# A helical minibinder against a bacterial DUF4019 protein

We begin with a minibinder of 64 residues, folded into three helices and modelled against the strands and an adjoining loop of a bacterial DUF4019 domain-containing protein.

Here is the target: MKPVLLSLACFGLLNFLPAQAAAPDGVEKAKLAAQHWLALTDRQQYAQSWQQAAGFFKASIPQSTWVKALKTNRAPLGRLKSRQLKFSAFTKTLPKAPKGNYVLLHYRSVFERQANVTETVTTLLDKGGVWRVAGYSIQR

And here is the starting binder: MSDKEELLQEFKFEFDAMRLSGDVKGAQEFYNDLVEMYKDKDLDPDFKKEMKKMLDEMEKELNQ

Structure prediction before any mutation:
Amino acid sequence: MKPVLLSLACFGLLNFLPAQAAAPDGVEKAKLAAQHWLALTDRQQYAQSWQQAAGFFKASIPQSTWVKALKTNRAPLGRLKSRQLKFSAFTKTLPKAPKGNYVLLHYRSVFERQANVTETVTTLLDKGGVWRVAGYSIQR
Amino acid sequence: MSDKEELLQEFKFEFDAMRLSGDVKGAQEFYNDLVEMYKDKDLDPDFKKEMKKMLDEMEKELNQ
């Protein structure tokens, strides 16, 4: 049985597969933005993870609701032991989202109290040309 | 299960949740959005191939 889905914001995205040496700058910047953001969640800085998310994300869920969701679904897993990016995809169209530039990042993660966790981060090219997290799900 | 299939299962799960809860309009709109994603010319070809299978299942379920 699949665990409860932490559906927090609109999802989907694009562009590369398997990444070419000439992968667009945007995909690499999106990977870095996701890494930085995930580090906030790994340090239990849940309010900061909301504060640094894309405007679209912040408009879709209140900060207190987000913090509670991560306290319920992420915190019990314990410390991160490893995180491996398994697949990324660029797309301009996502379900339930306006057209934009999105990168979906699919990770296999191992935490202190749970192996074989799947994390999916959606990044969005936000205002000012800055990649920010626009969605997150975690499944065990 | 492949990593591409795992990501697509997240979409399928959300679609199923809407459909089985009686939100048929929401499920239809979600499917339509995924069809638009599928048409994206920059989408990974192997991912598109797996996505087509999922979309065919969804279409059948919406037409029941």

The binder's first helix lies across the target's strands, meeting Phe87, His106, Arg108 and Thr120. Its second helix follows the target loop from Lys92 to Lys96, and its third reaches target Phe87. All the structures and effects we discuss come from computational prediction, and none has been confirmed by experiment. Each mutant is built on the best design so far, which we call the baseline.

## The target loop and the neighbouring strands

Our first mutation is F30Y. Binder Phe30, on the second helix, rests against target Pro95 and Lys96. With this mutation, affinity will probably increase. Tyrosine keeps the same partners, while binder Glu14 loses its salt bridge to target Lys96, so the contacts do not explain the gain. F30Y joins the baseline.

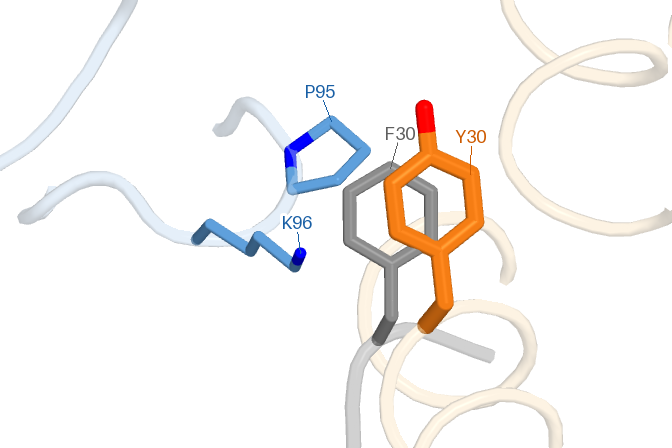
F30Y beside target Pro95 and Lys96, with the old side chain in gray, the new one in orange and target residues in blue. Dashes in these pictures mark polar contacts in a single prediction; the text follows the consensus of the predictions, so the two can differ.

Next comes L43V, in the loop after the binder's second helix, where leucine only grazes target Phe90 and Thr91. Once it is made, the predicted interaction is about as strong as before. Valine settles against Thr91, and other packing contacts come and go, perhaps cancelling out. We keep Leu43.

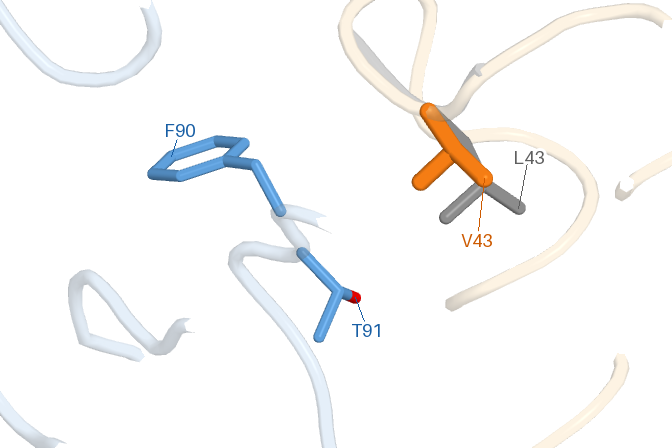
L43V beside target Phe90 and Thr91.

E6K reverses a charge on the first helix, where binder Glu6 hydrogen-bonds to target His106 and forms a salt bridge with Arg108. Following this mutation, the complex is predicted to be less stable. Lysine puts a positive charge near the arginine, probably turning attraction into repulsion. Binder Asp40 also loses its hydrogen bond to target Thr91. Glu6 stays.

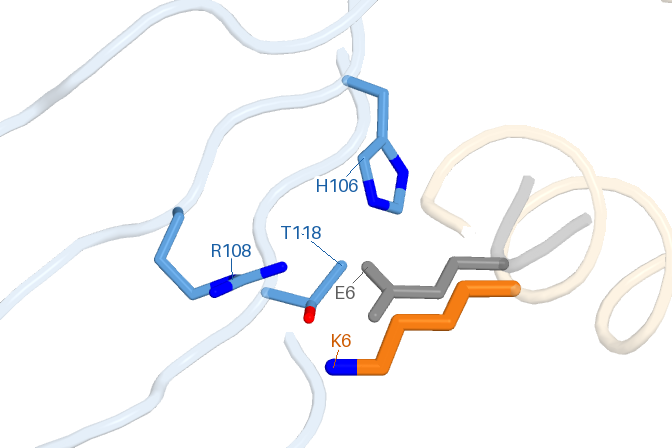
E6K with target His106, Arg108 and Thr118.

F11Y adds a hydroxyl to binder Phe11, a first-helix residue touching target Pro95 and Leu104. For this mutant, binding is expected to decrease relative to the baseline. Tyrosine holds on to Pro95 but loses Leu104, which suggests that a polar tip fits poorly between these nonpolar side chains. We retain Phe11.

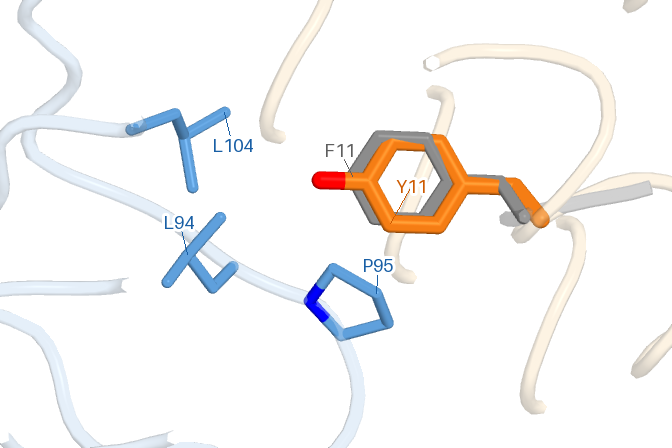
F11Y among target Leu94, Pro95 and Leu104.

Now take A17Q+D33K. Binder Ala17, on the first helix, has no consistent target contact, while Asp33, on the second, touches target Pro95 and hydrogen-bonds to the backbone of Lys96. We flag this pair as probably tighter than the baseline.

Gln17 finds no lasting partner, and Lys33 keeps Pro95 without the hydrogen bond. Binder Phe11 gains target Leu94 and binder Glu36 gains target Thr93, while binder Asp40 loses its bond to target Thr91. Closer packing along the loop may be responsible, but we cannot credit either mutation alone. Both enter the baseline.

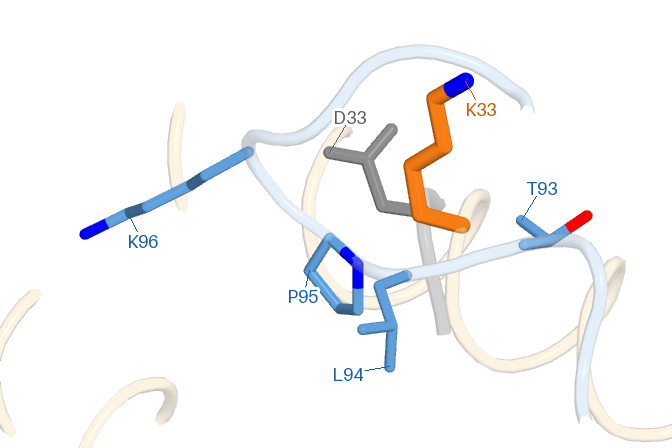
D33K beside target Thr93, Leu94, Pro95 and Lys96.

## The face of the strands

F47V changes the third helix, where binder Phe47 lies against target Phe87 and Ala89. The computed verdict on binding is a large loss. The binder can no longer be placed reliably on the target. Valine is probably too short to replace the aromatic ring, and it is less suited to a helix. Phe47 remains.

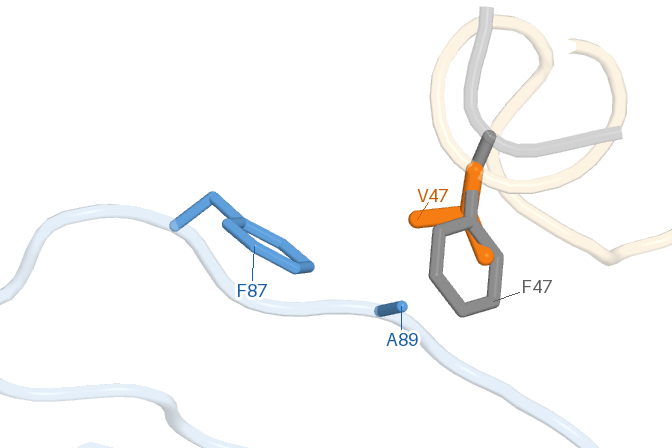
F47V with target Phe87 and Ala89.

In E10K+D44L, two binder acids change. Glu10, on the first helix, rests on target Thr120 and hydrogen-bonds to both Thr120 and Ser137. Asp44, in a binder loop, touches target Phe87. With both mutations, affinity will probably fall sharply. No dependable bound arrangement emerges, and this pair alone cannot tell us which mutation is responsible. Neither is kept.

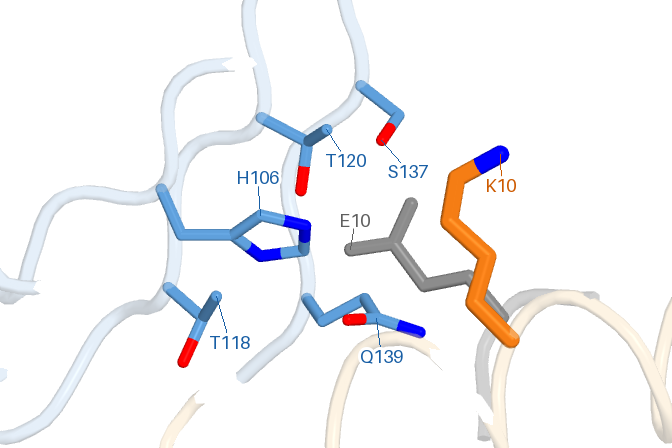
E10K with target His106, Thr118, Thr120, Ser137 and Gln139.

Now we have E10K alone, replacing the partner of target Thr120 and Ser137 while leaving binder Asp44 intact. Once it is made, the predicted interaction is severely undermined. Placement is again uncertain, so E10K suffices to do the damage, and the effect of D44L remains unknown. A carboxylate accepts hydrogen bonds from hydroxyls and lysine's charged tip cannot, which is the likely reason. We keep Glu10.

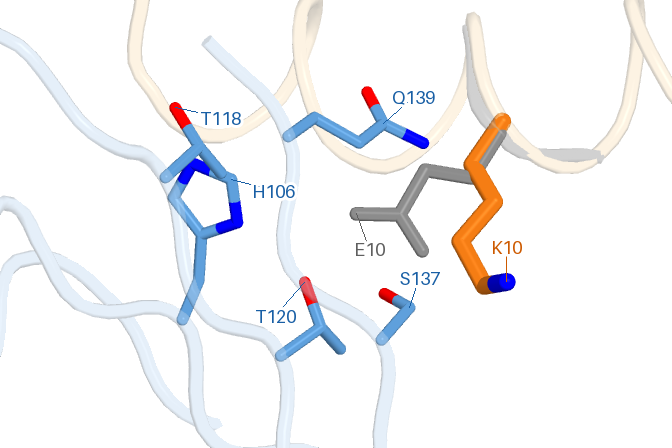
E10K laid onto the baseline pose, near target His106, Thr118, Thr120, Ser137 and Gln139.

## Around target Pro95 and Lys96

Y30L puts leucine in place of binder Tyr30, whose ring leans on target Pro95 and Lys96. Following this mutation, the modelled complex is far less stable. Its geometry is too uncertain for us to read contacts, but a broad, flat ring plausibly covers this loop in a way that branched leucine cannot. Tyr30 stays.

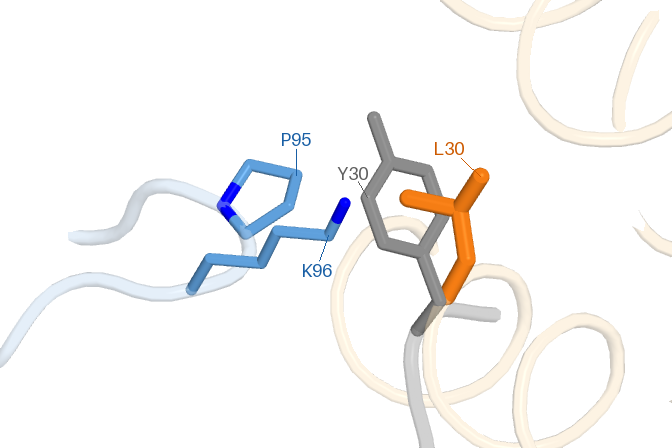
Y30L laid onto the baseline pose, beside target Pro95 and Lys96.

F11L brings leucine to binder position 11, where phenylalanine now touches target Leu94, Pro95 and Leu104. For this mutant, we expect weaker binding than the baseline. Leu11 makes no persistent target contact. Binder Glu10 also stops packing against target Thr120, although binder Glu36 picks up target Lys99. With tyrosine apparently too polar or long and leucine too short, we keep Phe11.

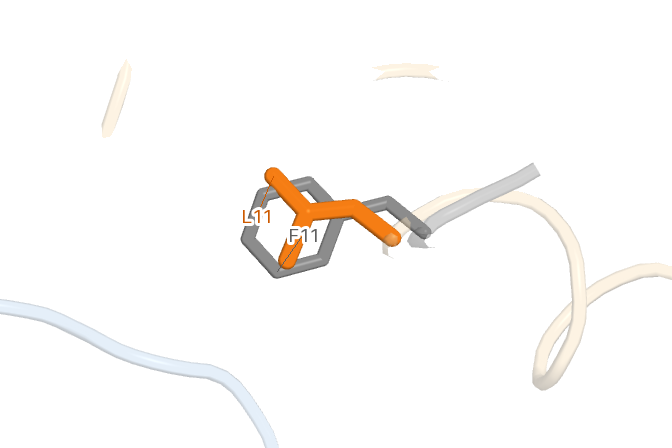
F11L with the old binder laid onto the new pose and no target residue close enough to draw.

L34R changes binder Leu34, a second-helix residue that also touches target Pro95. We flag this one as probably much looser than the baseline. The prediction settles on no clear binding mode. A long, charged side chain may disrupt the nonpolar cluster around the proline, or the packing of the binder itself. Leu34 remains.

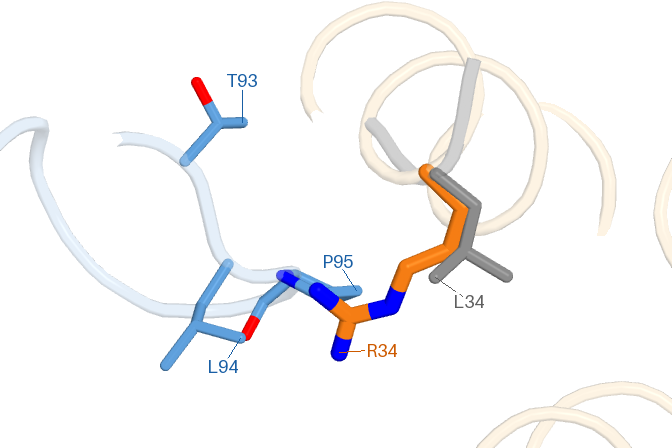
L34R laid onto the baseline pose, near target Thr93, Leu94 and Pro95.

M18W replaces binder Met18, which reaches from the first helix to target Lys96. The predicted result for binding is a large loss. Tryptophan makes no sustained contact with the target. Perhaps flexible methionine can lie along the lysine where a rigid, bulky ring cannot, though that contact alone hardly explains the size of the effect. We retain Met18.

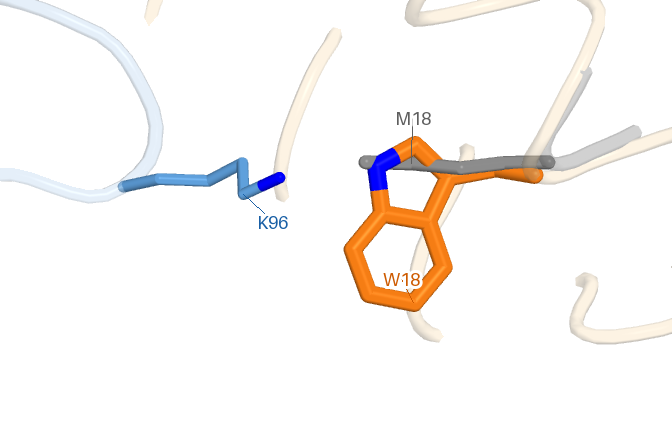
M18W beside target Lys96.

## Along the binder's first and second helices

D3N swaps an acid for an amide at binder Asp3, which sits against target Lys86. In that event, affinity will probably drop steeply. The mutant has no trustworthy docked position. With Lys86 nearby, and a salt bridge to target Arg108 in the starting design, the negative charge may help position this end of the helix. Asp3 stays.

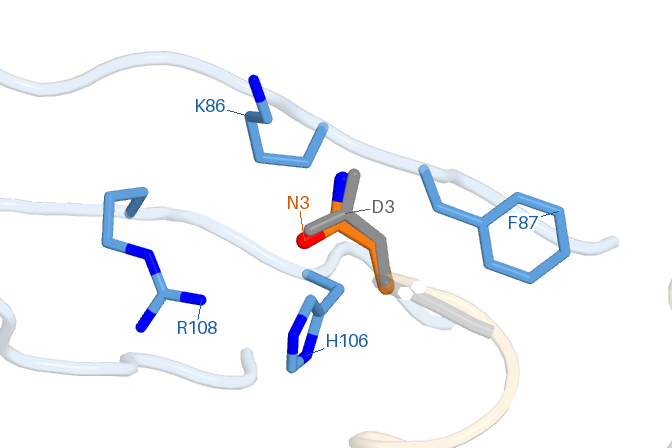
D3N laid onto the baseline pose, with target Lys86, Phe87, His106 and Arg108.

E10L+E14Q neutralizes binder Glu10, the partner of target Thr120 and Ser137, and binder Glu14, which only brushes target Lys96 in the baseline. Once both mutations are made, the predicted interaction is greatly weakened. We get no reliable picture of the complex. Losing Glu10's hydrogen bonds is a plausible cause, but we cannot separate it from E14Q. Neither goes forward.

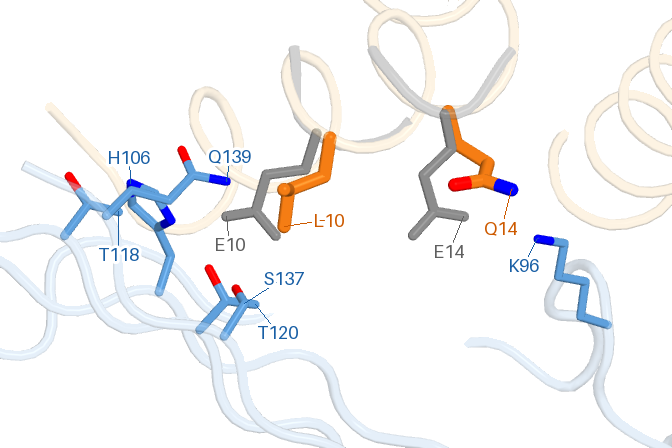
E10L+E14Q laid onto the baseline pose, with target Lys96, His106, Thr118, Thr120, Ser137 and Gln139.

E10L+L34M combines that same replacement opposite target Thr120 and Ser137 with a change to binder Leu34, which rests on target Pro95. Following these mutations, the complex is predicted to be much less stable. The binder shifts on the target. Met34 still meets Pro95, and Leu10 touches Thr120 without any hydrogen bonds. Packing alone seems insufficient at position 10, although L34M may share the blame. The baseline stands.

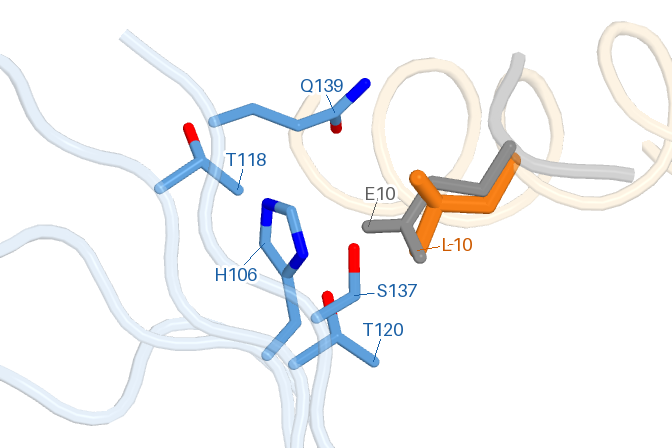
E10L with target His106, Thr118, Thr120, Ser137 and Gln139.

D3E+Y30F lengthens the binder acid beside target Lys86 and removes the hydroxyl from the binder ring against target Pro95 and Lys96. For this pair, binding is expected to fall far below the baseline.

Glu3 touches target Lys86 and His106, Phe30 keeps only Pro95, and binder Phe11 loses target Leu94 and Leu104. Looser packing around the loop would fit the earlier preference for Tyr30, but the longer acid may contribute too. We adopt neither.

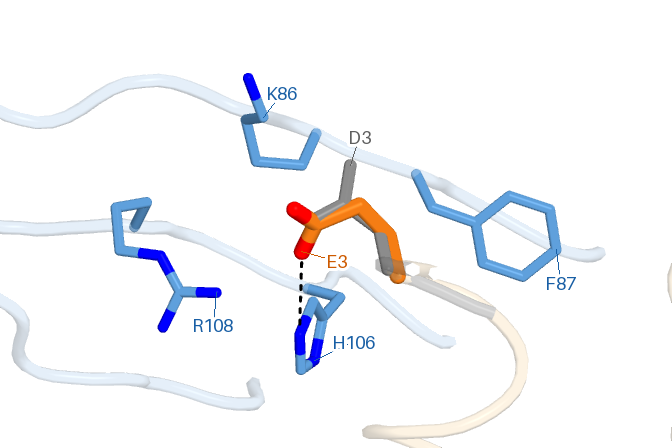
D3E with target Lys86, Phe87, His106 and Arg108.

Y38R changes binder Tyr38, a second-helix residue with no regular target partner. We flag it as probably tighter than the baseline. Arginine has no such partner either, so direct contacts do not explain the gain, and an effect on the binder's own packing or charge is only a possibility. Y38R joins the baseline.

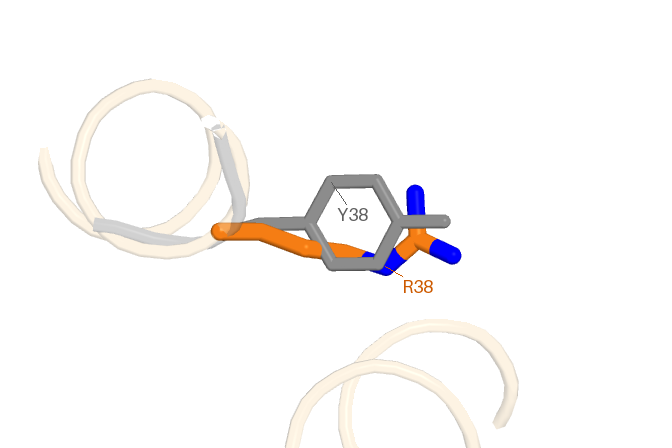
Y38R, with no target residue close enough to draw.

E10A+Y30F trims binder Glu10, opposite target Thr120 and Ser137, and binder Tyr30, against target Pro95 and Lys96. The computed call on binding is a large loss. No convincing placement is found. Alanine cannot supply glutamate's hydrogen bonds, which fits the other mutants at position 10, though Y30F may add to the cost. Neither is kept.

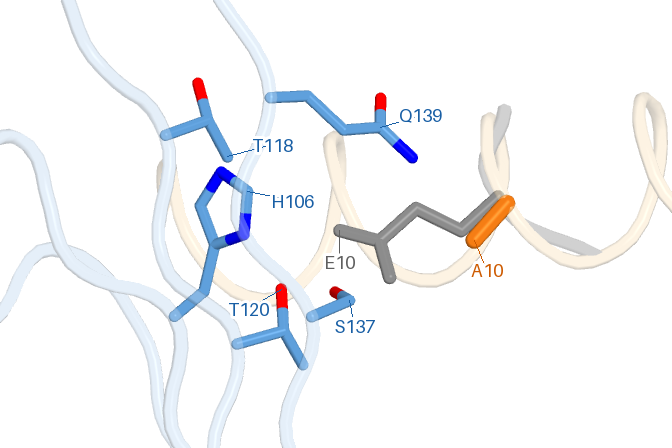
E10A laid onto the baseline pose, near target His106, Thr118, Thr120, Ser137 and Gln139.

## The interface as a whole

The best design carries A17Q+F30Y+D33K+Y38R. It is predicted to bind far better than the starting design, and its interface is modelled with confidence.

Here is its sequence: MSDKEELLQEFKFEFDQMRLSGDVKGAQEYYNKLVEMRKDKDLDPDFKKEMKKMLDEMEKELNQ

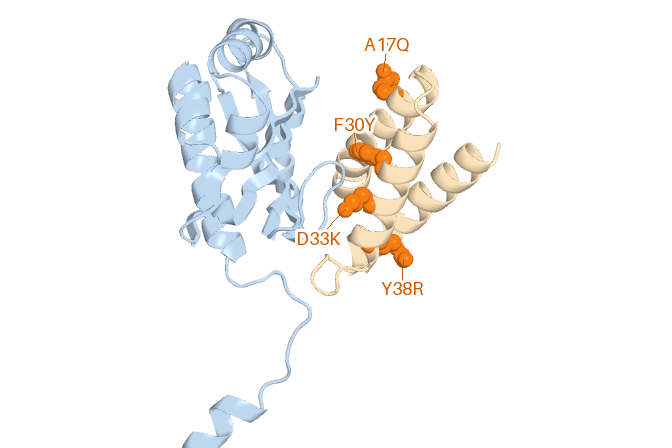
The whole final complex, with the target in pale blue, the binder in pale orange and side chains that differ from the start as orange spheres.

So what does this target want? Along its strands, the predictions favor acids on the binder's first helix: Asp3 beside target Lys86, Glu6 facing target His106 and Arg108, and Glu10 bonded to target Thr120 and Ser137. They also favor the ring of binder Phe47 against target Phe87.

Around target Pro95 and Lys96, they favor closely fitted, mostly nonpolar side chains: binder Phe11, Met18, Tyr30 and Leu34. Binder Gln17 and Lys33 are favored as a pair, and Arg38 is favored for reasons the contacts leave open.

The predictions argue against neutralizing or reversing those acids, trading the rings at binder positions 11, 30 and 47 for smaller aliphatic groups, and placing arginine at 34 or tryptophan at 18. Even a hydroxyl has to be judged by its surroundings: beside the same target proline, it improves predicted binding at position 30 and weakens it at position 11.